# Editing a minibinder against a Chryseobacterium sigma-70 region 2 protein

The starting design was a helical minibinder of 90 residues, set against an RNA polymerase sigma-70 region 2 domain-containing protein from Chryseobacterium. Every structure and binding outcome here was computed, and nothing was measured.

Target sequence: MKTNSIRKYSDNELHLLIQKKNKTAFTLLYEYYGSMIYGLAMHALKSKELADEIVELTFIKVWDSIHLFKLQKKTFCMWLVGLFIATAQDYLESKNIEFVFKNSGFPSFTFEIIGEKAC

Starting binder: MSFEELFDATFNAFNEGDIEKAAELLVELMIKMEEEGQDPSANVHFGGNEELDKEMVKLVEKAKREGFKELKEELKKLAKRQFEERRKRQ

Structure prediction before any mutation:
């Protein structure tokens, strides 16, 4: 009888449970991957305020987007990174914040903030 | 090993509870990034402890000046502390 489990659910199990709106699985998803997305967000945005907001929105979008995840094409980790990038672009655009997306190569990408588009 | 493979391996090790391996792989990722002209600081804000994250930023800046291989053990030790703090807060 195996009594030790470091990780309770595999990526396969997590995505199926999240599709069924299992709140415990969502909490575990954030525990497994939240720090990864936050680290990328802080580097990419250089702003704790933007990073906090966009990371929260990214994980909220998992509920609506999980049915699009396909293991055979990307790892779950890389799928989440793509979701973060799209979420960040949408958020900055919705706030009329001008930015340049610089993709030096994964994982070194940034959203260089220029200013507001108000004019 | 590609950046995506190193990145996946690092966080898979953390998620599996192998903090020592996760810290080692994170440092290997930083070395690869520096060797290929990318910014190694892309992965330093993930520990869930602001003081440790700030310490890692400073250590990475020092490693950019003095060499990542020269500071490898210091980087690994601090990364291990970051991952341990993240584990405790889950």
């Amino acid at each position: 009888m195996k009594t030790n489990s470091i990780r309770k659910y595999s990526d396969n199990e997590l995505h199926l449970l999240i599709q069924k709106k299992n709140k415990t699985a969502f909490t575990l998803l954030y525990e497994y991957y939240g720090s990864m997305i936050y680290g990328l967000a802080m580097h990419a945005l250089k702003s704790k305020e933007l990073a906090d907001e966009i990371v929260e929105l990214t994980f909220i979008k998992v509920w609506d987007s999980i049915h699009l995840f396909k293991l055979q094409k990307k790892t779950f980790c890389m799928w989440l990174v793509g979701l973060f990038i799209a979420t960040a672009q949408d958020y900055l655009e919705s706030k009329n914040i001008e930015f340049v997306f610089k993709n030096s190569g994964f994982p070194s990408f940034t959203f260089e903030i220029i200013g507001e588009k108000a004019c | 090993m590609s950046f995506e493979e190193l990145f996946d391996a690092t966080f898979n090790a953390f998620n599996e509870g192998d903090i020592e391996k996760a810290a080692e792989l994170l440092v290997e990722l930083m070395i690869k990034m520096e060797e290929e002209g990318q910014d190694p600081s892309a992965n330093v804000h993930f520990g869930g402890n602001e003081e440790l994250d700030k310490e890692m930023v400073k250590l990475v800046e020092k490693a950019k000046r003095e060499g990542f291989k020269e500071l490898k053990e210091e980087l690994k030790k601090l990364a291990k502390r970051q991952f341990e703090e993240r584990r405790k807060r889950q």

The binder's first helix lay across a hydrophobic patch, with its F7 against target M36, L40, C77 and F106, and its D8 hydrogen-bonded to target T75. A binder loop, including Q38 through F46, ran past target S108, H43, M42 and Y38. Near the binder's C terminus, R86 and Q90 reached target S35 and E31.

## Variant 1: F to H at position 46

The binder's loop residue F46 rested against target S35. With histidine there, computed binding went up, and the edit was kept.

H46 only grazed target S35 and Y38, but binder Q38 gained a hydrogen bond to the backbone of target S104, and binder A42 met target P107. A smaller, more polar ring may have let the loop settle better.

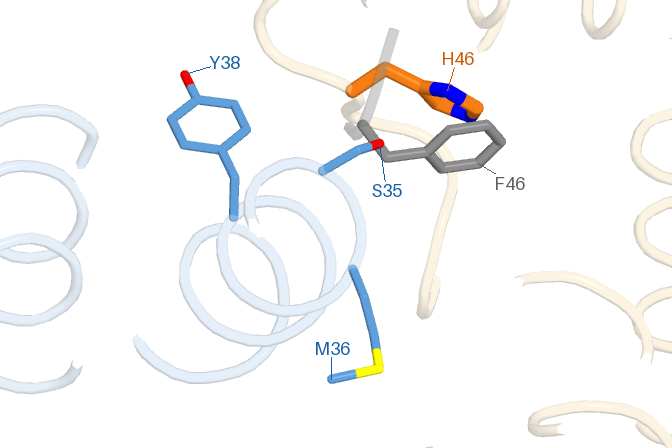
F to H at position 46, with the old side chain gray, the new one orange, and target S35, M36 and Y38 blue. Each close-up shows one of several predicted models, with close polar atoms joined by dashes; only those that persist from model to model count as bonds in the text.

## Variant 2: E to H at position 16, D to S at position 39

Binder E16, in helix 1, shared a backbone hydrogen bond with target I6. In the loop, D39 touched target H43 and made a backbone hydrogen bond to target S108. The pair of edits scored far below the best design so far.

The binder could no longer be placed reliably. Both edits removed a negative charge, but their effects could not be separated here.

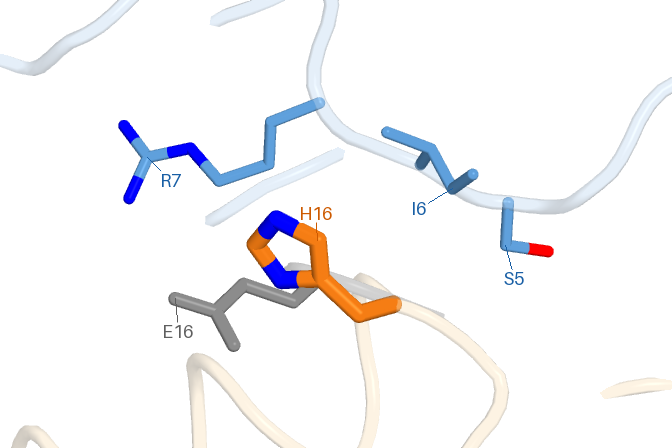
E to H at position 16, beside target S5, I6 and R7.

## Variant 3: F to I at position 7, R to Q at position 86

Binder F7 sat among target M36, L40, C77, F106 and P107. R86, in helix 4, hydrogen-bonded to target Y30 and touched target G34 and S35. The result was a large predicted loss.

No dependable binding position emerged. Isoleucine may be too short to fill the space of an aromatic ring, although this variant alone could not assign the blame.

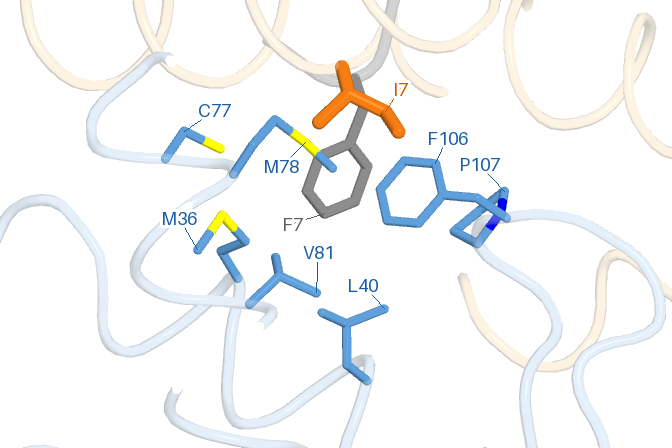
F to I at position 7, overlaid on the earlier pose among target M36, L40, C77, F106 and P107.

## Variant 4: Q to R at position 38

In the binder's loop, Q38 hydrogen-bonded to target S104 and lay against target G105. The modelled interface improved with arginine, which was carried forward.

R38 stayed against target G105 and bonded to the backbone of target F106. Binder H46 gained a backbone hydrogen bond to target S35, while binder F3 lost target P107. Arginine's reach and hydrogen-bond donors probably suit this accessible stretch of backbone.

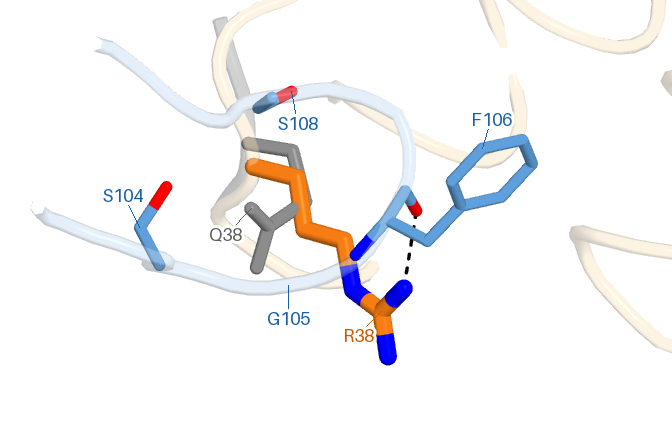
Q to R at position 38, with target S104, G105, F106 and S108.

## Variant 5: R to Q at position 86

Binder R86 now lay against target G34 and S35. Glutamine left computed binding about the same, so arginine stayed.

Q86 still touched target S35, and binder N15 lost a hydrogen bond to target Y33. This tolerance suggests that the edit at position 7 caused the loss in variant 3.

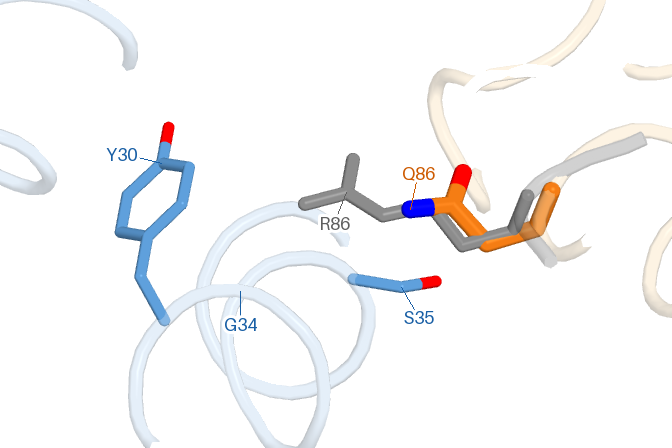
R to Q at position 86, near target Y30, G34 and S35.

## Variant 6: F to V at position 14

F14, on the binder's first helix, only brushed target E31 and Y32. Valine was disfavored by the calculation.

V14 made no lasting contact with the target. The ring may have supported neighboring binder residues, and beta-branched valine is also a poor helix former.

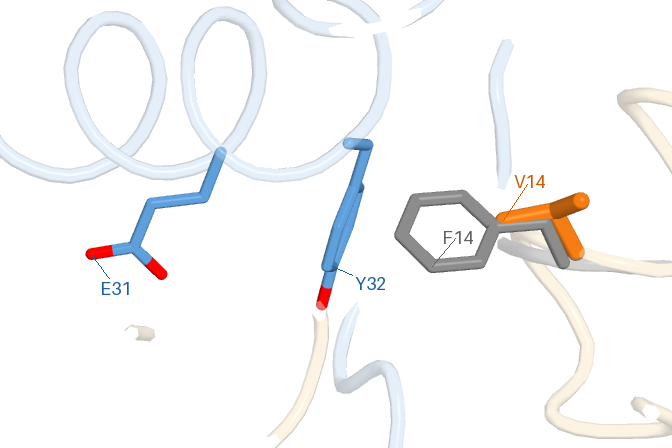
F to V at position 14, near target E31 and Y32.

## Variant 7: D to N at position 39

Binder D39 lay against target H43, with a backbone hydrogen bond to target S108. Computed binding fell sharply with asparagine.

The prediction gave no trustworthy placement. Asparagine has nearly the shape of aspartate, so the negative charge probably mattered, perhaps by steadying the loop or pairing with target H43. Its removal could also explain variant 2.

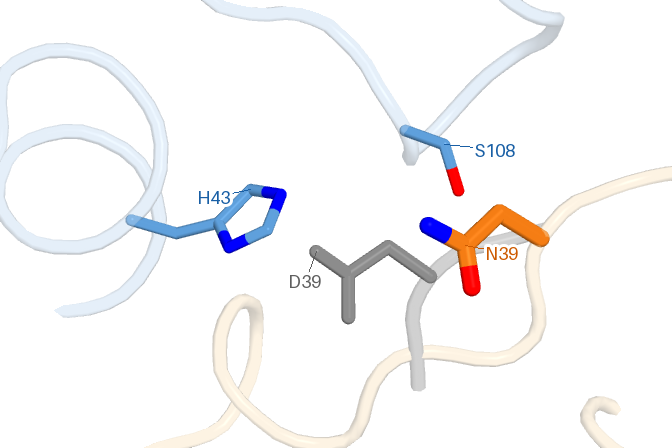
D to N at position 39, with target H43 and S108.

## Variant 8: S to L at position 41

The binder's loop residue S41 made only glancing contact with target H43. The leucine variant scored far below the best design so far.

L41 hardly touched that histidine either. Binder N15 traded its hydrogen bond to target Y33 for bonds to the backbone of target R7 and Y32. Binder N43 met target G39, and binder H46 lost its bond to target S35. Leucine's bulk may have distorted the loop, though these mixed changes do not explain so large a drop.

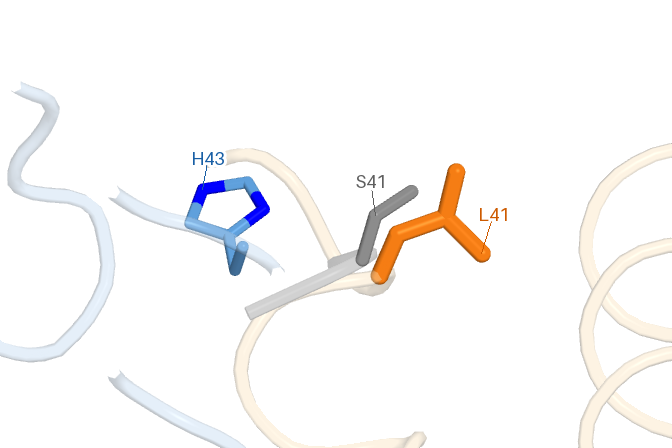
S to L at position 41, beside target H43.

## Variant 9: N to L at position 43, R to E at position 86

Binder N43, in the loop, skimmed target M36, G39, L40 and P107, while R86 rested on target G34 and S35. Together the edits brought a predicted gain, and both were kept.

E86 hydrogen-bonded to target S35, and L43 lightly touched target P107. Binder A42 gained target S108, although binder N15 and H46 lost their bonds to target Y33 and S35, respectively. A carboxylate is a good partner for serine, and leucine may suit its nonpolar surroundings, but neither edit can be credited alone.

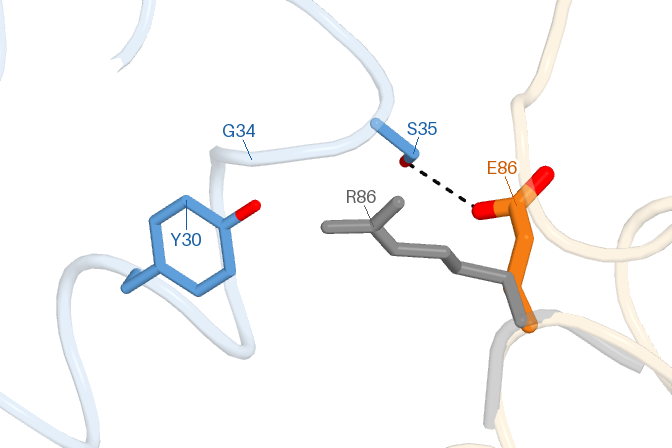
R to E at position 86, with target Y30, G34 and S35.

## Variant 10: M to Y at position 33

M33, in the binder's second helix, leaned on target P107. With tyrosine, the modelled interface deteriorated badly.

The binder took a different pose, with Y33 against target T75. The rigid ring probably did not fit where flexible methionine had.

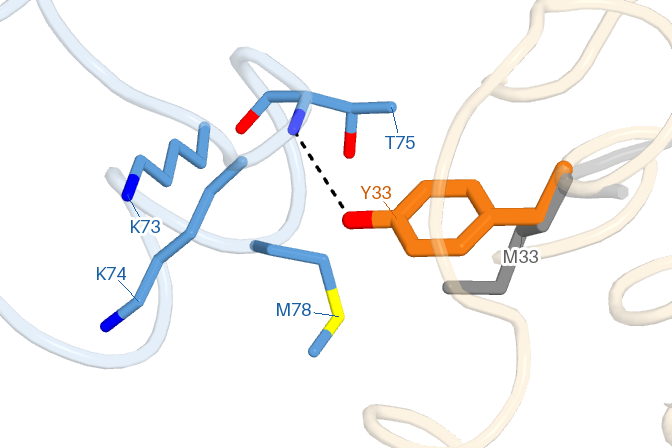
M to Y at position 33, with the old binder overlaid on the new pose near target K73, K74, T75 and M78.

## Variant 11: R to H at position 87

From helix 4, binder R87 reached target S5. Histidine sent computed binding down.

H87 scarcely reached that serine, and binder A42 lost contact with target S108. The shorter side chain seems less able to span the gap to the target's N-terminal loop.

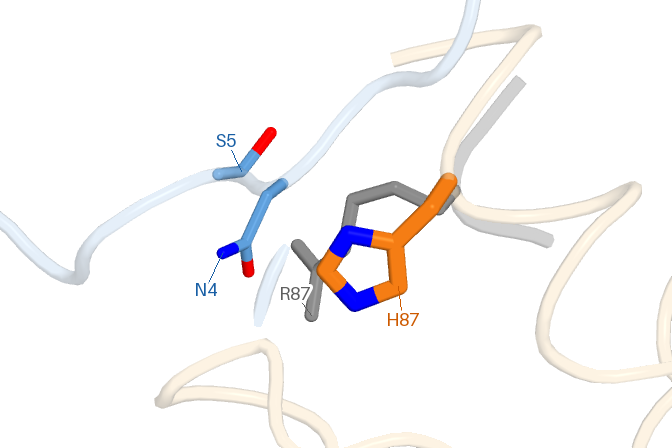
R to H at position 87, near target N4 and S5.

## Variant 12: N to T at position 15, E to W at position 16

In the binder's first helix, N15 touched target R7 and Y32, while E16 grazed target S5, I6 and R7. The variant scored about level with the best design so far and was not adopted.

T15 hydrogen-bonded to target R7 and touched target Y32 and Y33, while W16 lay against target R7 and Y9. Elsewhere, binder F3 gained target F106 and P107, and binder F7 exchanged target L40 for V81. Binder E4 lost target F106, and binder H45 lost target Y38. The gains and losses may have cancelled.

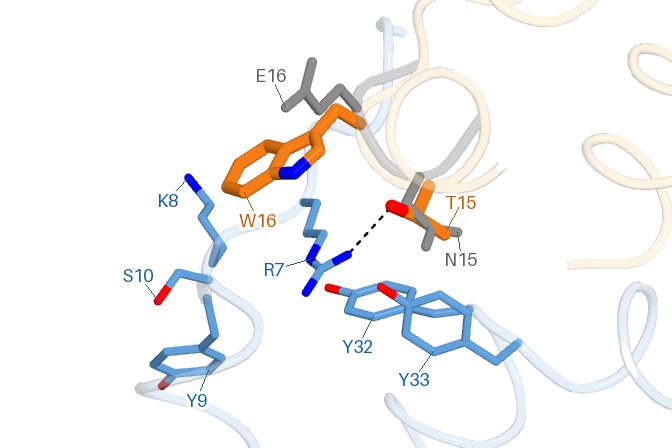
N to T at position 15 and E to W at position 16, with target R7, Y9, Y32 and Y33.

## Variant 13: R to W at position 38

Binder R38 lay along target G105 and bonded to the backbone of target F106. The calculation strongly disfavored tryptophan.

The binder's placement became uncertain. Glutamine and arginine both carry hydrogen-bond donors on a flexible chain, which a bulky indole probably could not imitate.

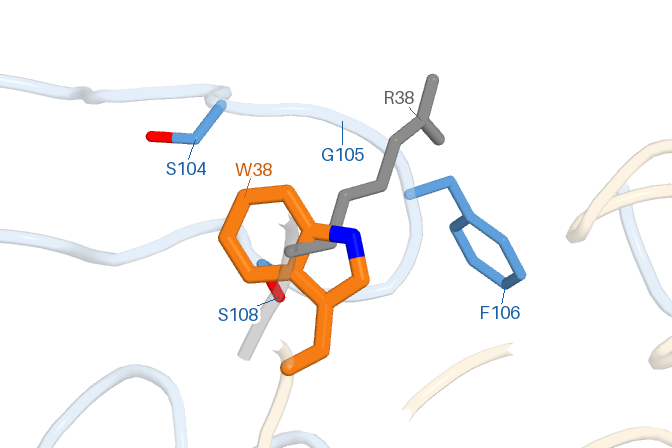
R to W at position 38, with target S104, G105, F106 and S108.

## Variant 14: G to L at position 47

G47, in the binder's loop, was in faint contact with target Y38. Leucine produced a large predicted loss.

L47 found no steady partner. Binder L43 and H45 gained contact with target P107 and H43, but binder F7 lost target L40 and P107, and binder E4 lost target F106. Binder D8 also came near the like-charged target D11. Glycine may allow a loop shape that keeps helix 1 seated.

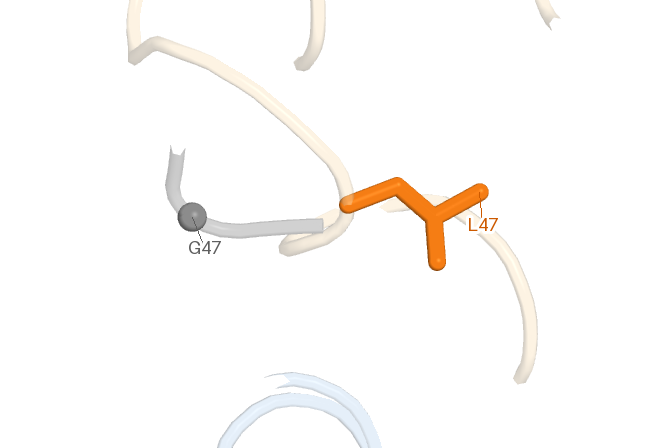
G to L at position 47, with the old binder overlaid on the new pose and no target residue close enough to draw.

## Variant 15: E to W at position 4

Early in helix 1, binder E4 rested against target M78 and F106. Computed binding dropped steeply with tryptophan.

No reliable arrangement of the complex was found. Despite the hydrophobic neighbors, the ring may have been too large, and glutamate's charge may help stabilize the start of the helix.

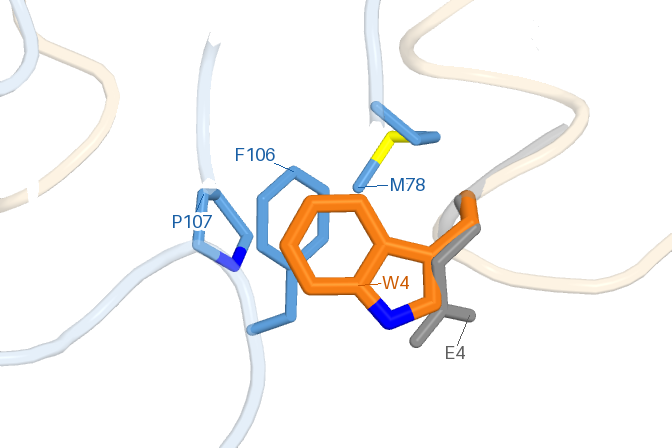
E to W at position 4, overlaid on the earlier pose beside target M78, F106 and P107.

## Variant 16: E to W at position 4, A to L at position 42

Binder E4 touched target M78 and F106, and the loop's A42 nestled among target H43, P107 and S108. This combination scored far below the best design so far.

Again the binder had no well-defined position. W4 had been enough to do that alone, so the result shows only that L42 did not rescue it.

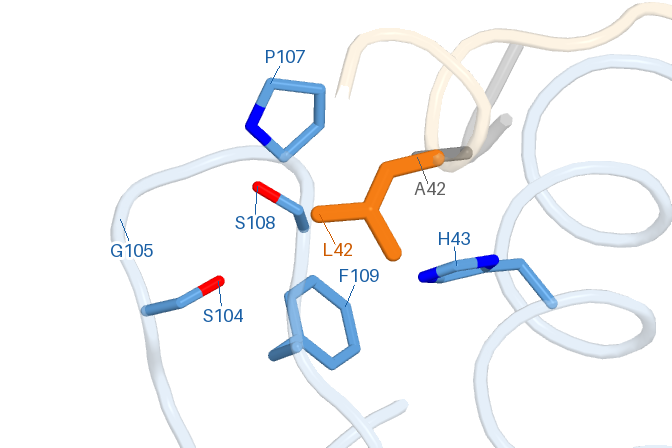
A to L at position 42, overlaid on the earlier pose near target H43, P107 and S108.

## The best design

Variant 9 was the best overall, with a confidently predicted interface and computed binding far above the start. It carried Q to R at position 38, N to L at position 43, F to H at position 46 and R to E at position 86.

Final binder: MSFEELFDATFNAFNEGDIEKAAELLVELMIKMEEEGRDPSALVHHGGNEELDKEMVKLVEKAKREGFKELKEELKKLAKRQFEEERKRQ

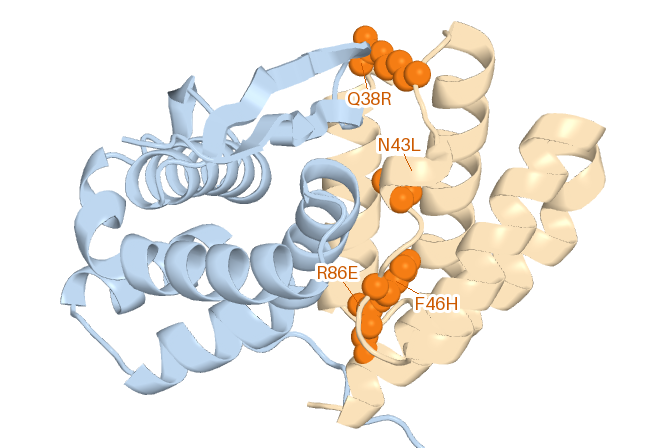
The final complex, with the target pale blue, the binder pale orange and the side chains that differ from the start as orange spheres.

## What this target wants from a binder

The predictions favor an aromatic ring at binder position 7, set into the patch of target M36, L40, C77, F106 and P107. Around it, they favor keeping binder E4, F14 and a flexible M33. Binder D8 and F11 also contacted the target but were never varied.

In the binder's loop, they favor a long hydrogen-bond donor at 38 for the backbone of target F106, a negative charge at 39, small residues at 41 and 47, and histidine over phenylalanine at 46. On helix 4, they favor a long R87 reaching target S5, and E86 bonded to target S35, though E86 was tested only together with L43.

The main thing to avoid is added bulk at binder positions 4, 33, 38, 41 and 47, where larger aromatic or aliphatic side chains each brought a large predicted loss, even where the original residue had hardly touched the target.